# Designing a minibinder against cystatin B

Cystatin B is a small protein that inhibits papain-like cysteine proteases. The site considered here centers on a hydrophobic hairpin turn, flanked by the protein's N-terminal segment and a second loop. The binding effects described below come from predicted structures, not from experiments.

Target sequence: MPMCGGLTDVKQADEEVQKICDAMKPHAEQKTGRNFEVFTAKNYKTQVVAGTNYFIKVHVGGDECVHLRVYKKLPCYGGELELSSVQHPKSHDDSIEYF

Starting binder, a three-helix design of 79 residues: GSMTKEELYEKLLKVLEKDEPAYVKKYGNDPQMIESFEEMKGIAKAALKGLLNKANLVDDLMVERIEQFIAMVEEVAAQ

Predicted structure:
């Protein structure tokens, strides 16, 4: 099956992805100017680079989501996380796309 | 069949050199994607010179990542 835009097929969020989102939450709040009471990872796609880009749908309450782009460095560089970009507002039904 | 690590790095470099224009057309406004492309090119060159044969970057996890990066670049070039 072809990779659309270099992203994997969608995967359901797990505990690891929620931990990524929790680490990125303060940065997402800074970028959006929002304080999120709810910040629950729903699903995500990945893209292999020199590291991994995660594109994550995060539920933030009601019918609203945000999409995060998070860069995780290679393990040999410590696996550090960087919040690259945030798309908001998004809906539950919006597809995860490269941004 | 199965590709040796040397053959994989040769393919990586060949694909990156051939398809750089298409990759830059798609990702040229994304500094992280450009930096990743240049890093992969450097890794391929170092591996072919024998500089990475004894490094952690030639393990099975890196092989899988290189295969996926090649596939992504080839997909971009096919558009």
């Amino acid at each position: 099956m072809p990779m659309c835009g270099g992203l994997t097929d969608v995967k359901q969020a797990d505990e690891e992805v929620q931990k990524i989102c929790d680490a990125m939450k303060p940065h997402a709040e800074q970028k959006t100017g929002r304080n999120f009471e709810v910040f629950t990872a729903k699903n995500y796609k990945t893209q292999v680079v020199a590291g991994t880009n995660y594109f994550i749908k995060v539920h933030v309450g009601g019918d609203e989501c945000v999409h995060l782009r998070v860069y995780k460095k290679l393990p040999c560089y410590g696996g550090e996380l960087e919040l690259s970009s945030v798309q908001h507002p998004k809906s539950h039904d919006d597809s995860i796309e490269y941004f | 069949g199965s590709m040796t690590k040397e053959e994989l790095y040769e393919k990586l470099l060949k694909v990156l050199e051939k398809d750089e224009p298409a990759y830059v057309k798609k990702y040229g406004n994304d500094p992280q994607m450009i930096e990743s492309f240049e890093e992969m090119k450097g890794i391929a060159k170092a591996a072919l010179k024998g500089l990475l044969n004894k490094a952690n970057l030639v393990d099975d996890l890196m092989v899988e990542r290189i295969e996926q990066f090649i596939a992504m670049v080839e997909e971009v070039a096919a558009q």

At the outset, the binder's helices 2 and 3 surround the target's hairpin residues Val48, Val49 and Ala50. Alongside, binder Asp30 forms a salt bridge with target Arg69, and binder Gln32 hydrogen-bonds to target Asn53 and Arg69. Every mutation below is made in the binder, and each design is compared with its parent, the best design up to that point.

1. Problem: If we mutate lysine 26 to arginine, should we expect the binder to improve? Solution: Yes, an improvement is expected, and this design becomes the parent. On helix 1, the lysine only grazes target Gly5, while the arginine also brushes target Tyr98. Its broad guanidinium group may suit an aromatic neighbor. The contact is faint, though, and binder Arg65 loses its packing against target Val48, so the contacts explain little of the gain.

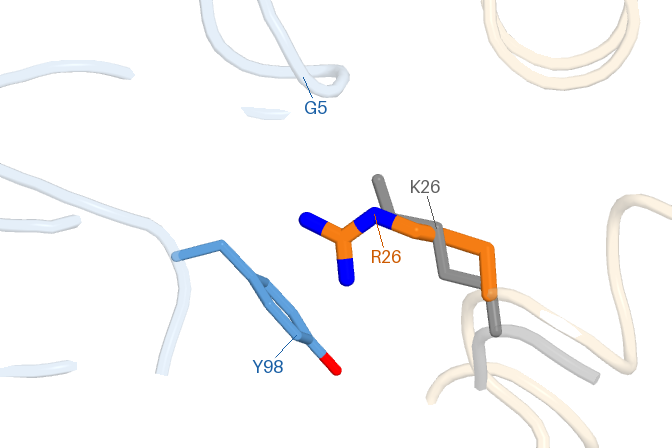
Lysine 26 to arginine near target Gly5 and Tyr98, with the old side chain in gray, the new one in orange and target residues in blue. Here and below, any dashes link polar atoms that lie close in one sampled model; the text follows the consensus of the predictions, so the two can differ.

2. Problem: With arginine 26 to isoleucine, serine 36 to isoleucine, glutamine 68 to tyrosine and phenylalanine 69 to tryptophan, is binding tightened or loosened? Solution: Greatly loosened, going by the prediction, which finds no reliable binding arrangement. In the parent, binder Ser36 rests on target Val49, Gln68 on Val48, and Phe69 on both. Enlarging all three may crowd the hairpin, but no single mutation can be blamed.

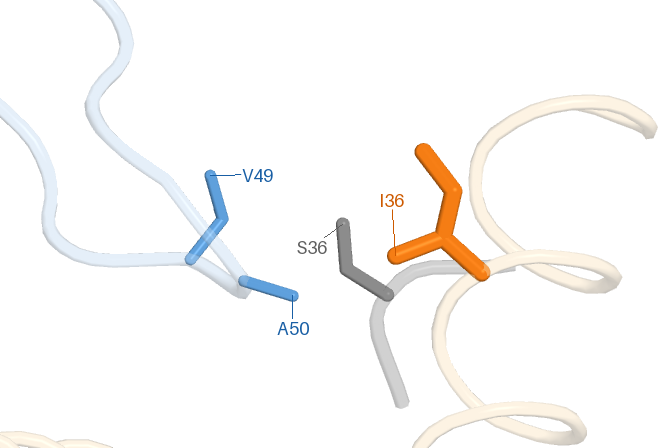
Serine 36 to isoleucine beside target Val49 and Ala50, with the variant laid onto the parent's pose.

3. Problem: Does combining arginine 26 to valine, tyrosine 27 to leucine, serine 36 to glutamate and methionine 72 to glycine compromise recognition of the target? Solution: Yes, predicted recognition is badly compromised, and the binder cannot be placed with confidence. The parent's Tyr27 hydrogen-bonds to target Gln47 and packs against Tyr98, and its Met72 touches target Met3. Leucine lacks the hydroxyl, glycine has no side chain, and glutamate brings a charge toward target Val49. Any of these could contribute.

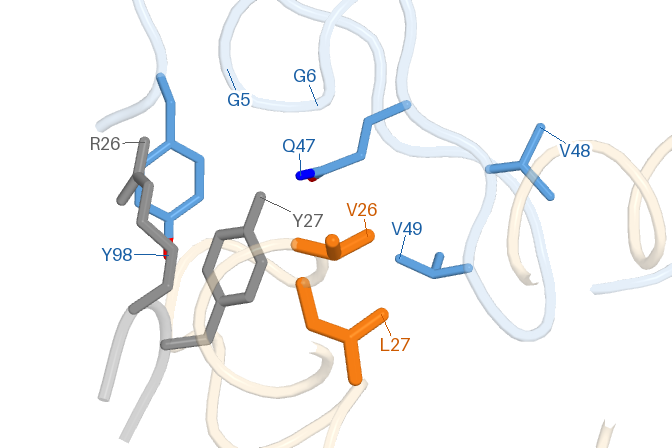
Tyrosine 27 to leucine and arginine 26 to valine, laid onto the parent's pose near target Gly5, Gln47, Val49 and Tyr98.

4. Problem: Should we expect an improvement from arginine 26 to lysine, serine 36 to alanine and glutamine 68 to glutamate? Solution: No, expect a steep decline, with no trustworthy model of the complex. Lys26 simply restores the starting residue, so suspicion falls on the other two. Alanine removes a hydroxyl beside target Val49, and glutamate puts a charge where glutamine lay against target Val48. This design cannot separate their effects.

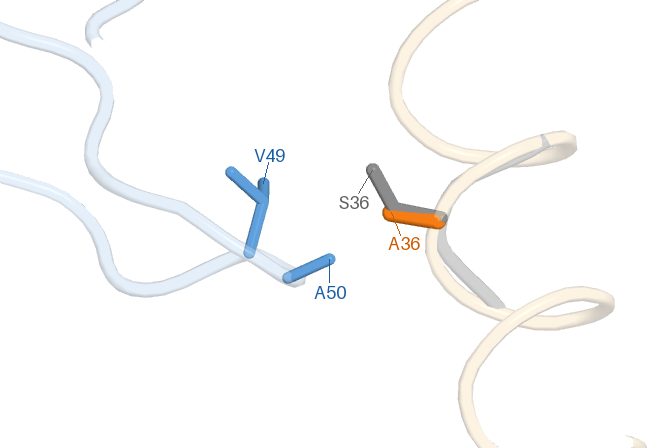
Serine 36 to alanine beside target Val49 and Ala50.

5. Problem: With tyrosine 27 to isoleucine, methionine 33 to histidine and glutamate 39 to tyrosine, does the grip tighten or loosen? Solution: It loosens sharply in the model, leaving no dependable pose. All three positions touch the target in the parent: Tyr27 meets its Gln47 and Tyr98, Met33 its Gln47 and Val49, and Glu39 its Ala50 and Tyr77. A rigid, polar histidine may be a poor substitute for flexible methionine, though the other mutations could matter as much.

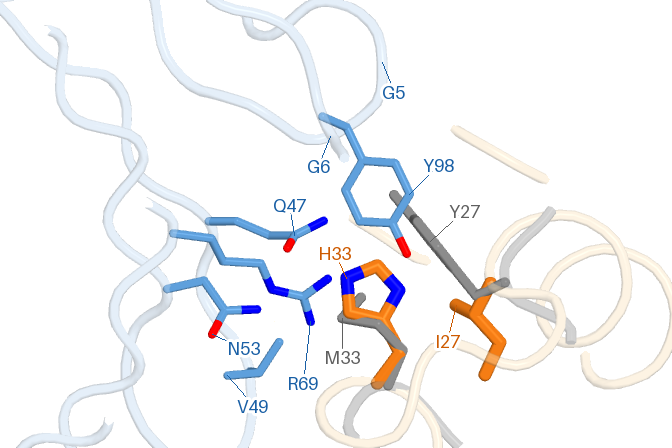
Methionine 33 to histidine and tyrosine 27 to isoleucine, laid onto the parent's pose near target Gln47, Val49, Arg69 and Tyr98.

6. Problem: Does arginine 26 to glycine compromise recognition? Solution: Yes, severely, according to the prediction. The arginine's light touches on target Gly5 and Tyr98 disappear, and neighboring binder Tyr27 stops packing on Tyr98. New contacts, from binder Ser36 to target Ala50 and from binder Leu61 and Met62 to target Pro75, do not compensate. Glycine's flexibility may unsettle the end of helix 1 that holds Tyr27.

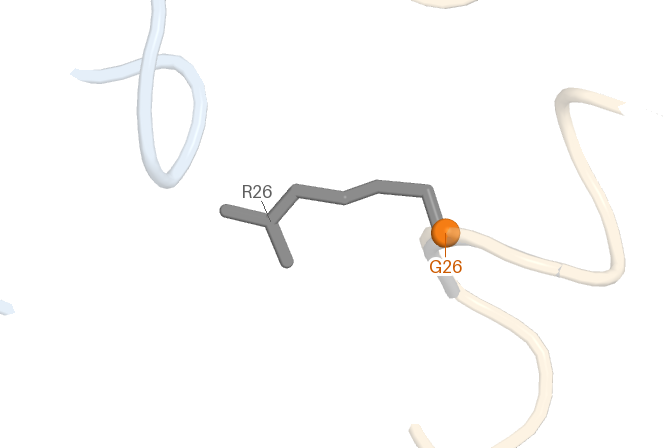
Arginine 26 to glycine, with the parent laid onto the new pose and no target residue close enough to be drawn.

7. Problem: If we instead mutate arginine 26 to asparagine, should the binder improve? Solution: No, expect no meaningful change, and the parent stays. Asparagine makes no lasting contact with the target, and binder Met40 and Met62 lose their packing on target Ala50 and Leu74, respectively. Binder Tyr27 keeps its contacts, however. This suggests that the arginine's own faint contacts are dispensable, and that glycine's cost lies elsewhere.

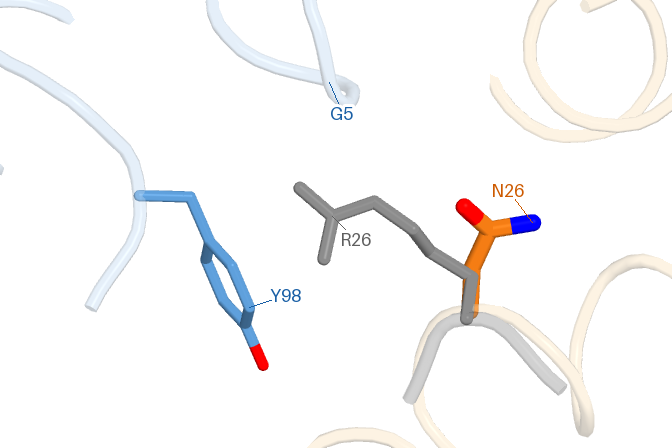
Arginine 26 to asparagine near target Gly5 and Tyr98.

8. Problem: With lysine 14 to alanine, glutamate 39 to isoleucine and leucine 52 to glutamate, is binding tightened or loosened? Solution: Tightened, by the look of the model, and all three carry forward into the new parent. Binder positions 14 and 52 have no stable target contact before or after. On helix 2, Ile39 gives up the glutamate's hydrogen bond to target Tyr77 but still packs on Ala50, a plausible partner for a nonpolar side chain. Binder Ser36 now also packs on Ala50 and hydrogen-bonds to its backbone. The gain belongs to the trio as a whole.

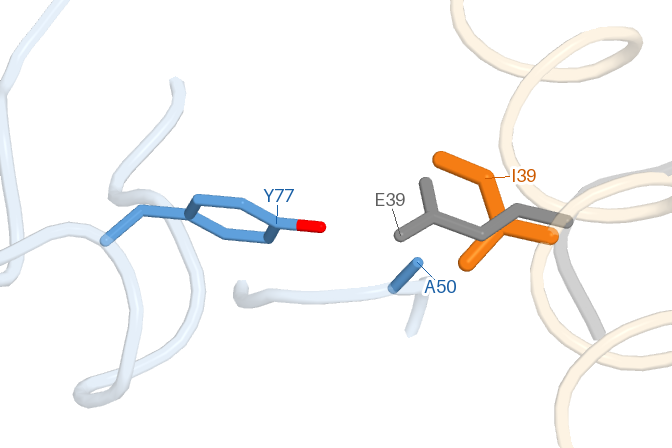
Glutamate 39 to isoleucine near target Ala50 and Tyr77.

9. Problem: Does arginine 26 to isoleucine, on its own, compromise recognition? Solution: Yes, the predicted loss is large. In this parent, Arg26 packs on target Tyr98. Isoleucine instead meets target Met3 and forms a backbone-to-backbone hydrogen bond with Gly5, and the pose shifts. Binder Tyr27 gains packing on target Gly5, Gly6 and Gln47, but loses its hydrogen bonds to Gly5 and Gln47 and its packing on Tyr98. As with glycine, disturbing Tyr27 may be the real cost.

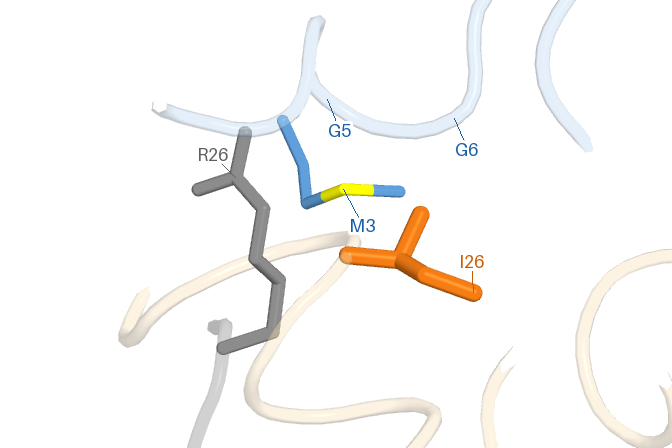
Arginine 26 to isoleucine near target Met3, Gly5 and Gly6, with the parent laid onto the new pose.

10. Problem: Should we expect a better binder from aspartate 30 to glutamate, methionine 33 to aspartate and leucine 61 to phenylalanine? Solution: No, expect a major decline, with no credible docking. The parent's Asp30, in the loop after helix 1, pairs with target Arg69 and hydrogen-bonds to Tyr98, and a longer acid may not fit that geometry. Aspartate at 33 puts a charge where methionine covered target Gln47 and Val49. Binder Leu61 has no regular target contact in the parent. The individual effects remain unresolved.

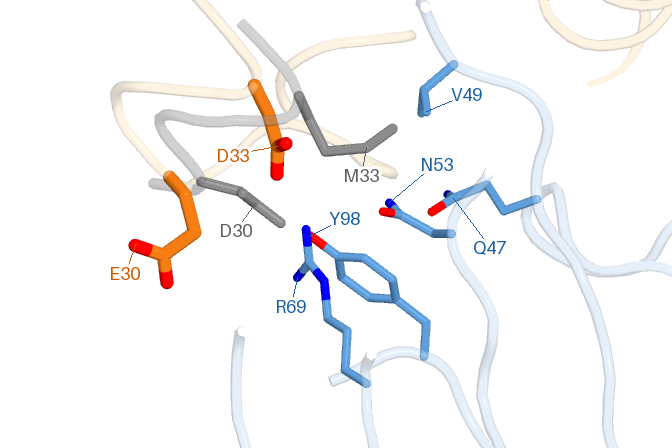
Methionine 33 to aspartate and aspartate 30 to glutamate, laid onto the parent's pose near target Gln47, Val49, Arg69 and Tyr98.

11. Problem: With leucine 12 to phenylalanine, alanine 22 to serine, arginine 65 to tyrosine and methionine 72 to glutamine, is binding tightened or loosened? Solution: The prediction says tightened, and this design becomes the parent. Binder positions 12 and 22 make no persistent target contact either way. On helix 3, Arg65 had hydrogen-bonded to target Thr52 and the Gly51 backbone. Tyr65 instead packs on target Val48 and Leu74 and hydrogen-bonds to the Val49 backbone, a seemingly good match for a greasy turn with exposed backbone. Met72 had only skimmed the target, whereas Gln72 packs on its Thr8 and Val48 and hydrogen-bonds to Thr46. The pose shifts, bringing binder Lys18 onto target Pro2, and Asp19 onto Pro2 and Met3. Some contacts go, including binder Tyr27's bond to target Gln47 and binder Gln68's packing on Val48. None of the four mutations can claim the gain alone.

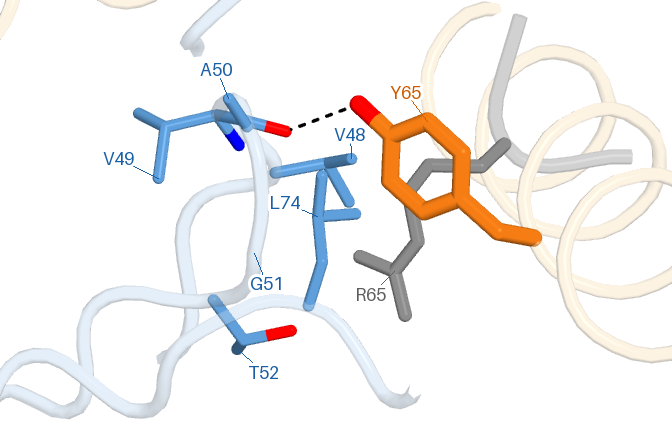
Arginine 65 to tyrosine near target Val48, Val49, Gly51, Thr52 and Leu74.

12. Problem: Does aspartate 19 to phenylalanine compromise recognition? Solution: Yes, modelled recognition suffers heavily. On helix 1, Asp19 packs against target Pro2, Met3 and Cys4 and hydrogen-bonds to the Cys4 backbone. Phenylalanine still touches Pro2 and Cys4 but cannot make that bond. Binder Lys18 also loses target Pro2, and binder Phe37 loses Cys4. The small hydrogen-bond acceptor probably helps pin the target's N-terminal segment in place.

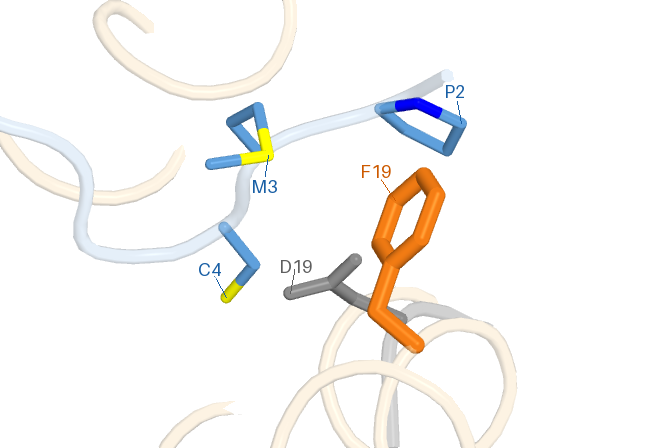
Aspartate 19 to phenylalanine beside target Pro2, Met3 and Cys4.

13. Problem: If we mutate lysine 18 to leucine, should the binder improve? Solution: No, expect essentially no change, so the parent is kept. The lysine on helix 1 packs on target Met1 and Pro2, while leucine reaches only Met1. Neither the charge nor the Pro2 contact appears important here.

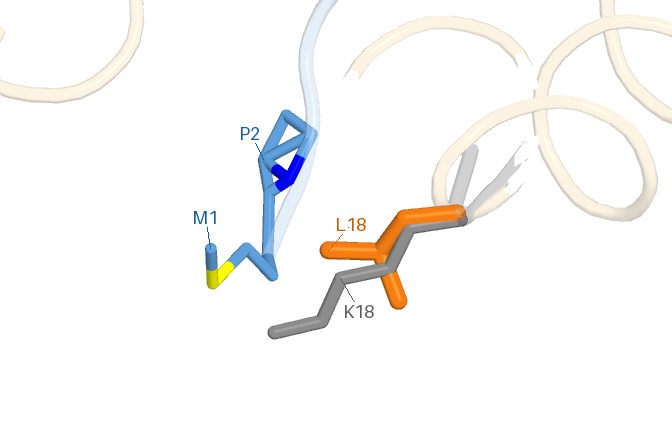
Lysine 18 to leucine beside target Met1 and Pro2.

14. Problem: With valine 15 to serine, tyrosine 23 to lysine, glutamine 32 to methionine and phenylalanine 37 to methionine, does the grip tighten or loosen? Solution: It loosens greatly in the prediction. Binder position 15 loses target Pro2, and positions 23 and 37 both lose target Cys4. Met32 still packs on target Tyr71 but lacks the amide that bonded to Asn53 and Arg69. Extra packing by binder Tyr65 on target Gly51 and Pro75 does not make up for this. A nonpolar cradle and a polar anchor go together, so either loss could be responsible.

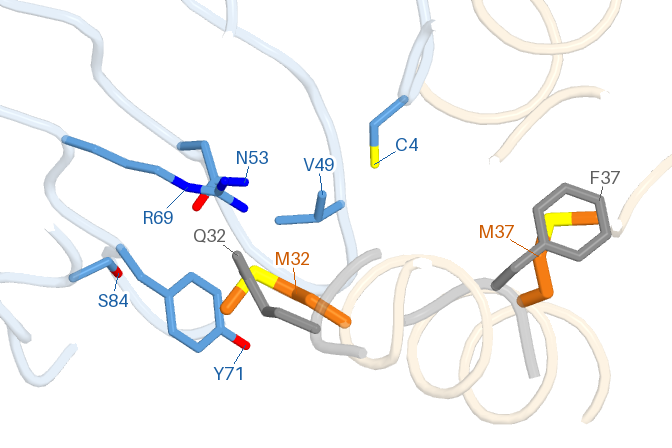
Glutamine 32 to methionine and phenylalanine 37 to methionine near target Cys4, Asn53, Arg69 and Tyr71.

15. Problem: Does tyrosine 23 to leucine compromise recognition? Solution: Yes, the computed decline is large. Leucine on helix 1 still packs on target Cys4, as tyrosine did, but binder Phe37 no longer does. New hydrogen bonds, from binder Asp19 and Tyr65 to the backbone of target Met3 and Gly51, do not offset the change. The aromatic ring may shape the pocket around Cys4, though the contacts only partly explain so big a drop.

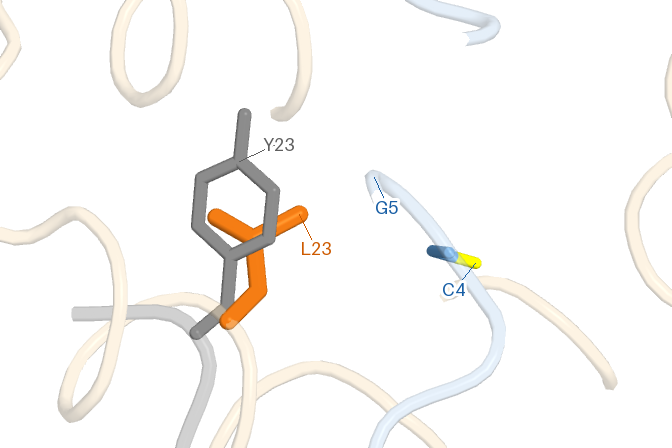
Tyrosine 23 to leucine near target Cys4 and Gly5.

16. Problem: Should we expect glutamine 79 to tyrosine to improve the binder? Solution: No, expect a decline. At the binder's C-terminus, both residues pack on target Asp9, so the ring finds no new partner. Elsewhere, binder Met62 loses target Cys76. The contacts offer no clear reason for the result.

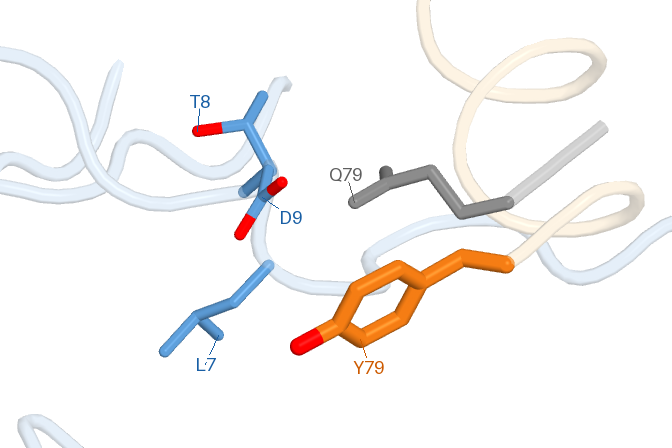
Glutamine 79 to tyrosine near target Leu7, Thr8 and Asp9.

The best binder overall is design 11, which also inherits the mutations of designs 1 and 8. It has a confidently modelled interface and is predicted to bind far better than the starting design.

Final sequence: GSMTKEELYEKFLAVLEKDEPSYVKRYGNDPQMIESFEIMKGIAKAALKGLENKANLVDDLMVEYIEQFIAQVEEVAAQ

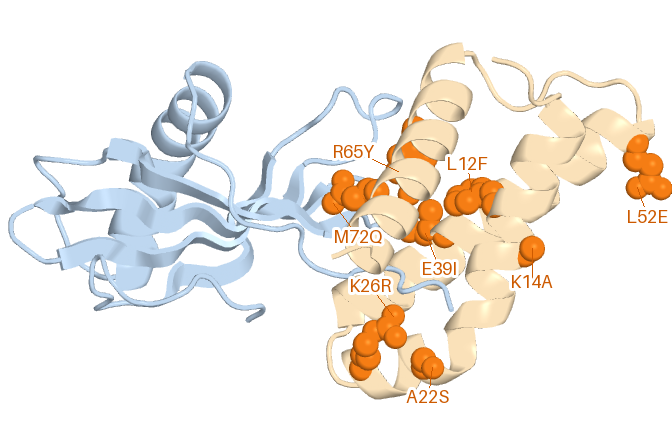
The final complex, with the target in pale blue, the binder in pale orange and the side chains that differ from the start as orange spheres.

So what does cystatin B want from a binder? Around its Val48–Ala50 hairpin, the predictions favor a largely nonpolar, uncharged collar: binder Met33, Ile39, Met40 and Phe69, with a small Ser36. Binder Tyr65 and Gln72 add both packing and hydrogen bonds, although they, like Ile39, arrived alongside other mutations.

For the target's N-terminal segment, the predictions favor a hydrogen-bonding aspartate at binder position 19 and an aromatic tyrosine at 23, with Phe37 also against target Cys4. On the polar flank, they favor keeping binder Tyr27 against target Tyr98, and binder Asp30 and Gln32 paired with target Arg69, though these three were only changed in groups.

Binder position 26 tolerates arginine or asparagine, and position 18 lysine or leucine. The models argue against glycine or isoleucine at 26, phenylalanine at 19, leucine at 23 and tyrosine at 79. More tentatively, they discourage adding acidic residues, or several bulky ones at once, against the hairpin.